User: A methionine stands out on the helical face of this target, an HTH hxlR-type domain-containing protein from Actinomycetes. The binder is a 91-residue minibinder.

Target: MLQWQAEHVCSADQKSLTREILTRLGDKWTMLVVSTLAAGPQRFGSLLAQINGLSHRMLTVTLRALERDGLVSRTAYAEVPPRVEYELTPLGGTLIEIVGTVIDWVDGHQGEVRENRAAFDA

Starting binder: SDENLSPQQLFAKFVAQLKQKLREHGIFEISDKELDEMQKKYTRGAENPNTKIIILFGAAIILYRLKNADPKIVAEFKKIYEDFFKKMQAQ

This is the structural model for those sequences.
């Protein structure tokens, strides 16, 4: 009984986490921030300057979410003034490749999907 | 000049620059064939509103695969990527 209930609860938690991560990775700002970080560690100001239209608030929210999920790490260096950098974690790196696979599937099949849509809508 | 290049043409130039640097440094962790396949993959959707983001993400994947090369060489790849990223956003 307890083992069955634990497995059921874990399955429900898995579905929710899966949806949250998939939603996050489909977010425009998340994709742009992650793409910029692929080049290596970046300061907040550098990320903000490199991504057109990204606000300070939105970058803060995006980095916080990525850090919370362990996809990005934040390191504060003891300098004068202090330097803070953000970097993709190994976990964040593995997820980049998964997103790339999804993009590949869409790009490889979009012609067929569009043809099917046209046939359906006729 | 680069200001008149499409996102697909900018990505092709980025790939060509990486191939040159890989050859110059004798790096075989990613082959020319793999780079060509990735370029074709990420440029198929030329008229998609998300094409720029898809191409930028494709370039990020390539760069991330090269992250463990000699740090001096990684700095050269990073510079090529940053120039590409800036030009993509200017379009």
């Amino acid at each position: 009984m307890l083992q069955w209930q634990a497995e059921h609860v874990c399955s429900a938690d898995q579905k929710s986490l899966t949806r949250e991560i998939l939603t996050r990775l489909g977010d425009k700002w998340t994709m742009l921030v992650v793409s910029t970080l692929a080049a290596g560690p970046q300061r907040f100001g550098s990320l903000l300057a490199q991504i057109n239209g990204l606000s300070h608030r939105m970058l803060t929210v995006t980095l916080r979410a990525l850090e919370r999920d362990g996809l990005v790490s934040r390191t504060a260096y003891a300098e004068v003034p202090p330097r803070v950098e953000y970097e993709l974690t190994p976990l964040g790196g593995t997820l980049i490749e998964i997103v790339g696979t999804v993009i590949d599937w869409v790009d490889g099949h979009q012609g067929e999907v569009r043809e099917n849509r046209a046939a359906f809508d006729a | 000049s680069d200001e008149n290049l499409s996102p697909q043409q900018l990505f092709a130039k980025f790939v060509a620059q990486l191939k040159q640097k890989l050859r110059e440094h004798g790096i075989f962790e990613i082959s020319d064939k793999e780079l060509d396949e990735m370029q074709k993959k990420y440029t198929r959707g030329a008229e998609n509103p998300n094409t720029k983001i898809i191409i930028l993400f494709g370039a990020a994947i390539i760069l991330y695969r090269l992250k463990n090369a000699d740090p001096k060489i990684v700095a050269e790849f990073k510079k090529i990527y940053e120039d590409f990223f800036k030009k993509m956003q200017a379009q």

How do they fit together?

Advisor: Every structure and binding verdict here comes from computation, not measurement. The binder's helix 3 lies across that methionine, the target's M31, and nearby I96 and V99. Helix 2 faces the target's I103 and D104, while helix 4 runs from its A39 to N52. Each candidate makes changes to the running best, initially the starting binder.

User: What does F57M+R65L do?

Advisor: Predicted affinity falls sharply. In helix 3, F57 rests on the target's M31, I96, V99 and I103, while R65 has no regular partner. The candidate has no reliable pose, and neither change can be singled out.

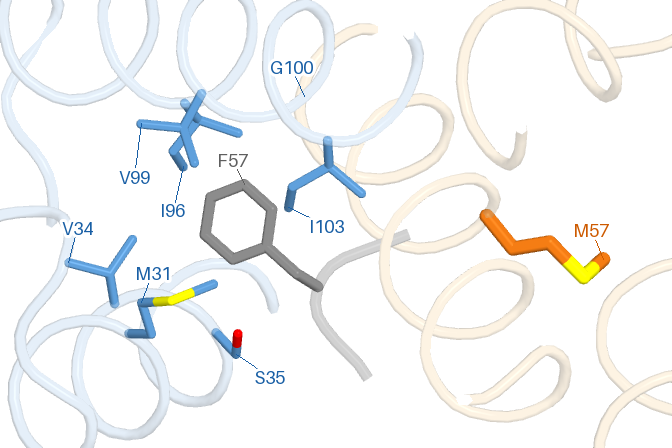
F57M laid onto the earlier pose near target M31 and V99, with the old side chain gray, the new orange and the target blue. In every panel, a dashed line is a polar contact in that particular model; the text counts only contacts that most of the models share.

User: And G45E+F85L?

Advisor: The pair is predicted to diminish binding, and its placement is uncertain. Loop residue G45 only grazes the target's Q110, while F85 in helix 4 covers its Q50 and I51. Lost loop flexibility or a smaller side chain could be responsible.

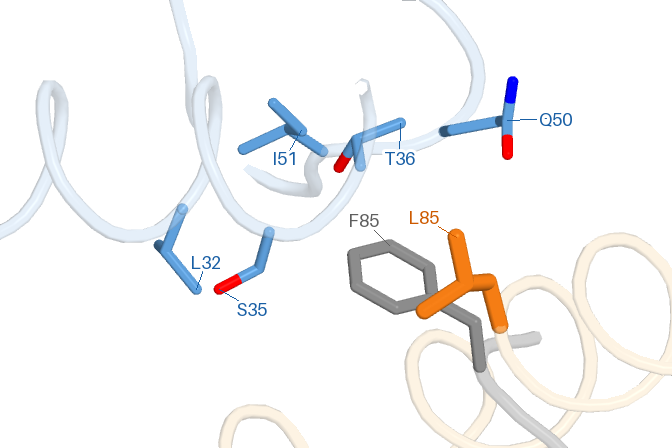
F85L beside target Q50 and I51.

User: What about R44I+Q89E?

Advisor: Predicted affinity falls steeply, with no dependable pose. Loop residue R44 brushes the target's D107, and Q89 in helix 4 hydrogen-bonds to the backbone of its Q50 and N52. Glutamate's side chain cannot donate such bonds, though either change may contribute.

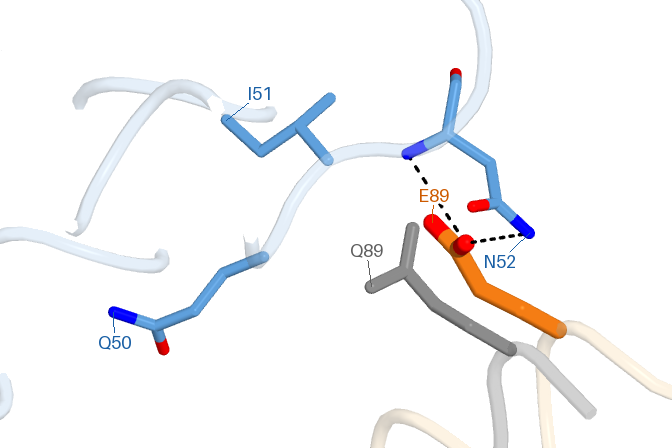
Q89E beside target Q50, I51 and N52.

User: How does F57K+Q89L fare?

Advisor: It is predicted to diminish binding greatly, and no clear pose emerges. Lysine would bring a charge into the target's hydrophobic patch around M31, a plausible cost, while leucine removes Q89's hydrogen-bonding amide.

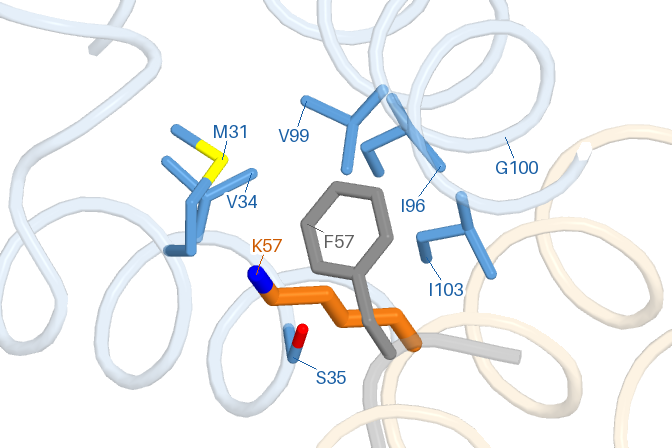
F57K beside target M31, I96 and V99.

User: And Y42R+E82R?

Advisor: Predicted affinity holds about level. In helix 2, position 42 trades contact with the target's I103 for a salt bridge to its D104, perhaps an even exchange. Position 82 in helix 4 remains peripheral, and the running best stays.

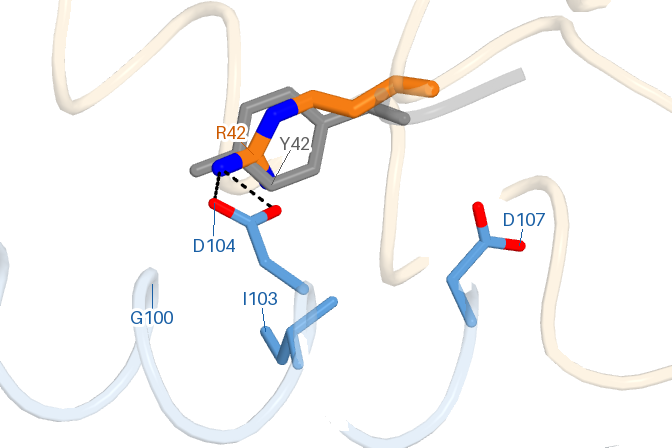
Y42R beside target I103 and D104.

User: What happens with F57M+E82K?

Advisor: Predicted affinity rises, making this the running best. M57 keeps hydrophobic contact with the target's M31 and V99, though fewer neighbors than phenylalanine had, and K82 reaches its A39. The binder's K41 also gains the target's I103. Since F57M is tolerated here, R65L looks the likelier problem in the first candidate.

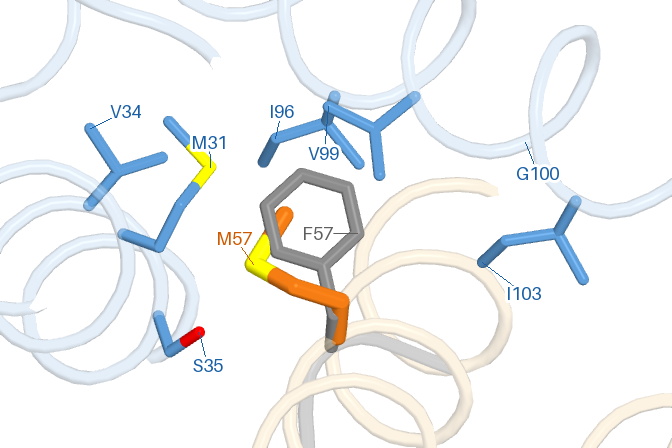
F57M beside target M31 and V99.

User: What about T43S+Y64H?

Advisor: Together they are predicted to diminish binding. Position 43 in helix 2 has no lasting contact either way. In helix 3, H64 keeps the target's G93 but loses its I96, and the binder's K41 slips off target I103. The cost cannot be assigned to one change.

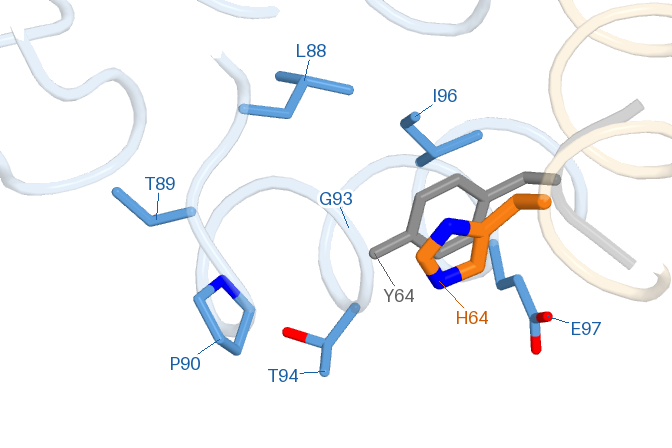
Y64H beside target G93, I96 and E97.

User: And M57R?

Advisor: Predicted affinity falls a long way, and the pose becomes unreliable. This change stands alone, so the likely explanation is that arginine's charge cannot settle where methionine meets the target's nonpolar M31 and V99.

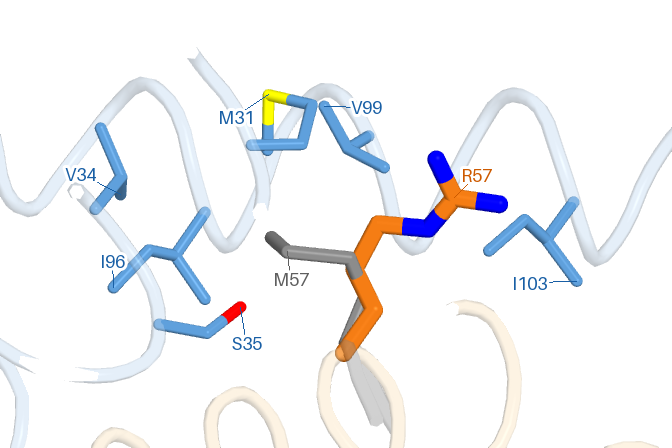
M57R beside target M31 and V99.

User: What does R44Y+L63K do?

Advisor: It is predicted to diminish binding severely, leaving no trustworthy pose. Tyrosine cannot keep R44's salt bridge to the target's D107, and lysine puts a charge where L63 of helix 3 covers its A38 and A39. Either could matter.

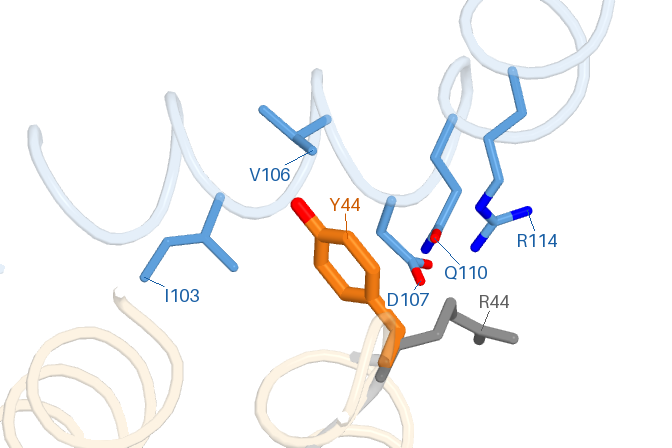
R44Y laid onto the earlier pose near target D107 and Q110.

User: How about M57N+Q89K?

Advisor: Predicted affinity falls heavily, without a settled pose. Asparagine is short and polar, probably a poor match for the target's M31 and V99, but lysine also replaces the amide that bonds to its N52 backbone.

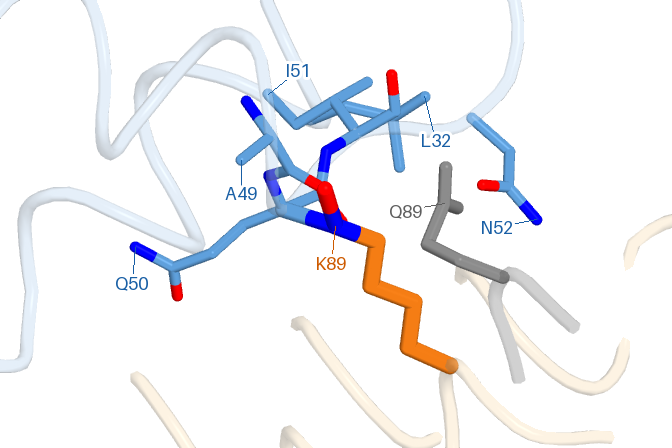
Q89K beside target I51 and N52.

User: And K41R+R44K?

Advisor: The swap is predicted to diminish binding. K44 still pairs with the target's D107, and R41 in helix 2 forms salt bridges to its D104 and D107 but leaves I103. Preserving charge apparently isn't enough.

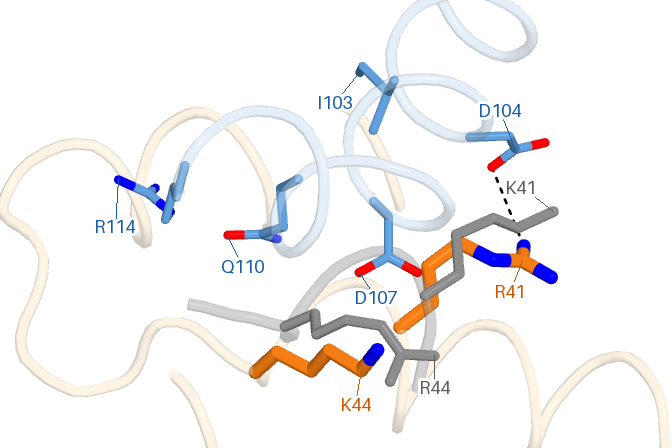
K41R+R44K beside target I103, D104 and D107.

User: What comes of M57L+Q89M?

Advisor: Predicted affinity is essentially unchanged, so the running best stands. L57 meets the target's M31 and V99 as methionine does. M89 loses the side-chain hydrogen bond but lies against the target's Q50 and I51, and its backbone still bonds to N52, which may compensate.

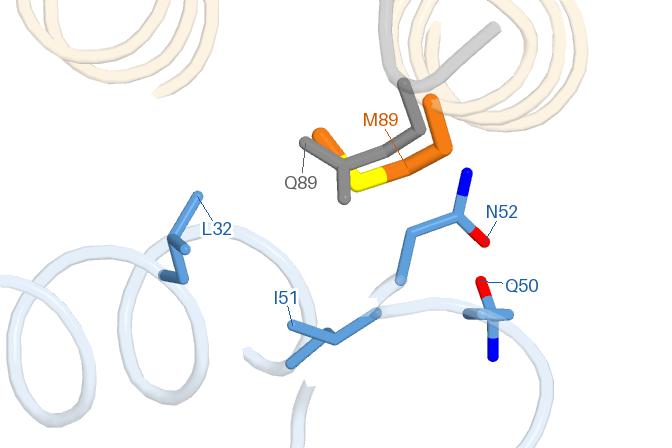
Q89M beside target Q50, I51 and N52.

User: And Y42V+A60M?

Advisor: This pair is predicted to boost binding and is carried forward. V42 retains the target's I103, though the binder's K41 loses it. In helix 3, A60 touches only the target's S35, whereas M60 also reaches its V34 and I96. Filling that hydrophobic space is a plausible gain, although the changes are not separated.

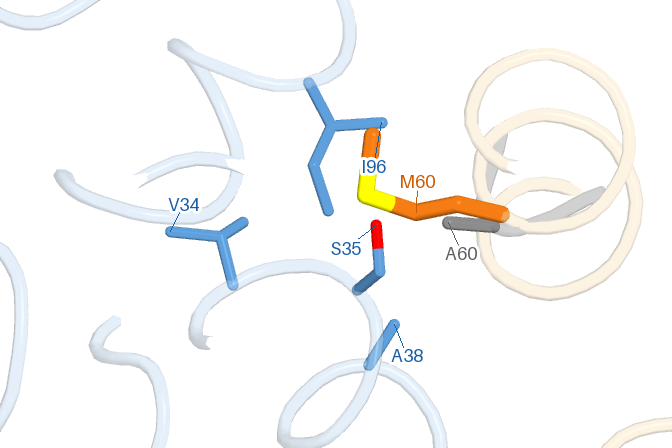
A60M beside target V34, S35 and I96.

User: What about K40R+N50D?

Advisor: Predicted affinity rises, and both changes join the running best. In helix 2, K40 has no stable partner, but R40 forms a salt bridge with the target's D107, and the binder's K41 regains target I103. Position 50 in helix 3 stays off the interface, so any effect there is presumably indirect.

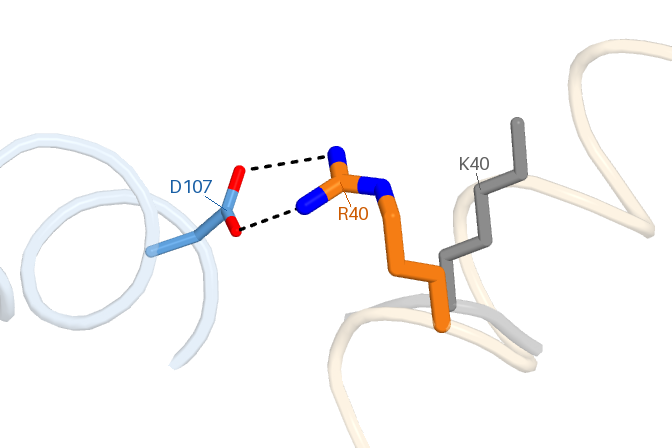
K40R beside target D107.

User: And K41R?

Advisor: Alone, it is predicted to diminish binding sharply. Arginine adds a salt bridge to the target's D107, yet both it and the binder's V42 lose target I103, and the binder's R44 leaves target Q110. Lysine's slimmer shape probably lets it cover I103 while pairing with D104.

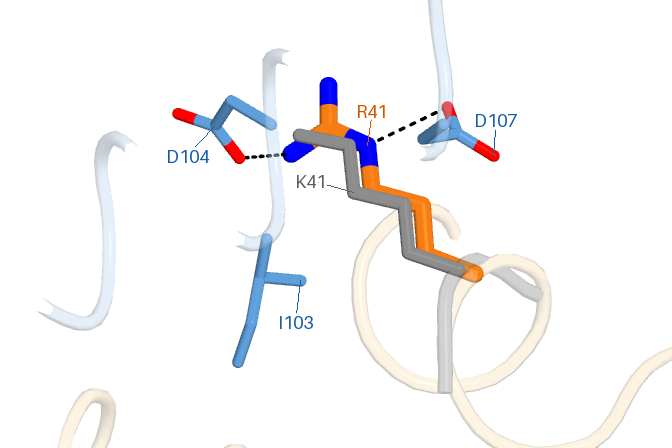
K41R beside target I103, D104 and D107.

User: How does F85K+Q89L do?

Advisor: Predicted affinity falls. K85 leaves the target's Q50 and I51 for its S35 and a hydrogen bond to T36. L89 touches the target's L32 but gives up the side-chain bond to its N52. The new contacts seem not to repay those losses.

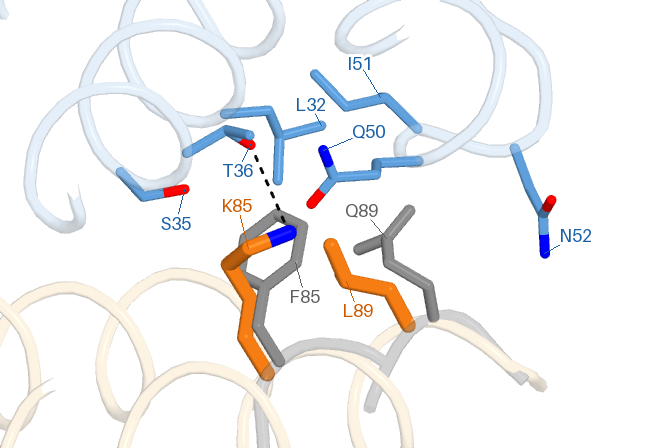
F85K+Q89L beside target L32, T36, Q50 and N52.

User: What about K41Y+Y64K?

Advisor: It is predicted to diminish binding drastically, with no credible pose. Tyrosine removes K41's salt bridge to the target's D104, while lysine removes the ring lying on its G93 and I96. Their separate costs are unknown.

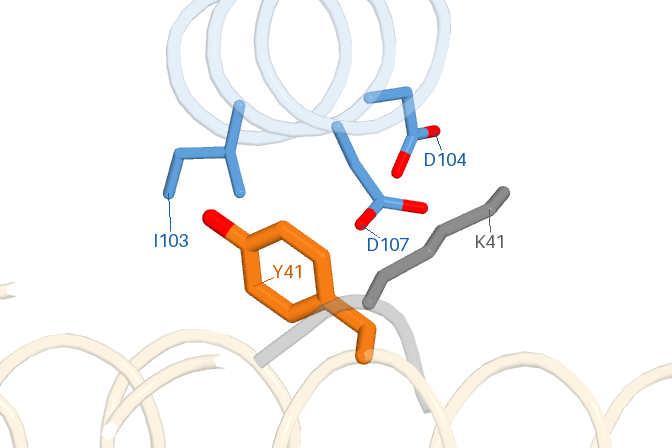
K41Y beside target I103, D104 and D107.

User: And Y64H?

Advisor: By itself, it is predicted to boost binding and becomes the running best. Histidine keeps the target's G93 and I96 and adds hydrogen bonds to its G93 backbone and E97, probably because a compact polar ring suits this edge. Its earlier showing may reflect T43S or the different surrounding residues.

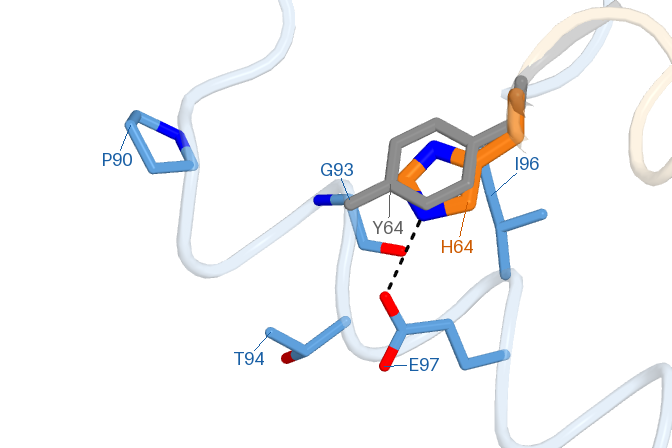
Y64H beside target G93, I96 and E97.

User: What does R40Q do?

Advisor: Predicted affinity barely moves, and R40 stays. Glutamine loses the salt bridge to the target's D107, so that bridge seems dispensable and may not explain the predicted gain from K40R+N50D.

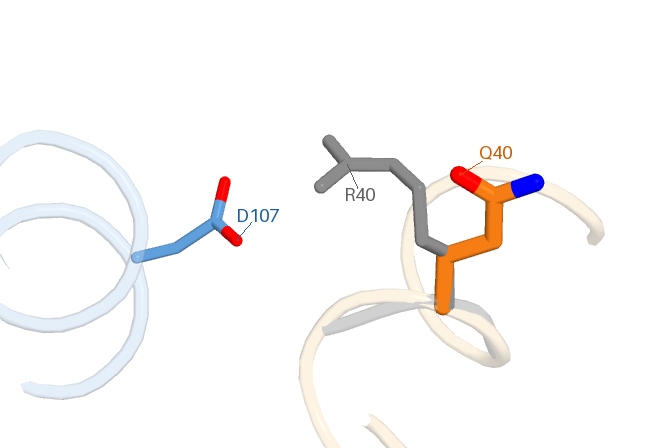
R40Q beside target D107.

User: Which design is best overall, and what does this target want?

Advisor: The best carries K40R+Y42V+N50D+F57M+A60M+Y64H+E82K. It has a confidently modelled interface and far higher predicted affinity than the start.

Final binder: SDENLSPQQLFAKFVAQLKQKLREHGIFEISDKELDEMQRKVTRGAENPDTKIIILMGAMIILHRLKNADPKIVAEFKKIYKDFFKKMQAQ

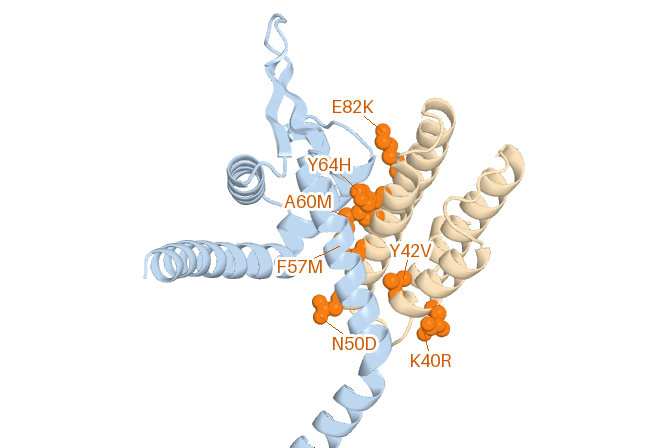
The whole final complex, with the target pale blue, the binder pale orange and changed side chains as orange spheres.

The predictions favor a hydrophobic center on helix 3: methionine or leucine at 57 against the target's M31 and V99, methionine at 60 reaching its V34 and I96, and leucine at 63 over its A38 and A39. At the edge, they favor histidine at 64, bonding to the target's G93 and E97.

Toward the target's acidic D104 and D107, they favor lysine at 41 and arginine at 44, with K41 and V42 covering target I103. On helix 4, they favor keeping phenylalanine at 85 near the target's Q50, and glutamine or methionine at 89 beside its N52. Several of these preferences rest on paired changes and are tentative. The clearest things to avoid are charge at 57 and arginine at 41, where an extra salt bridge comes with lost hydrophobic contact and lower predicted affinity.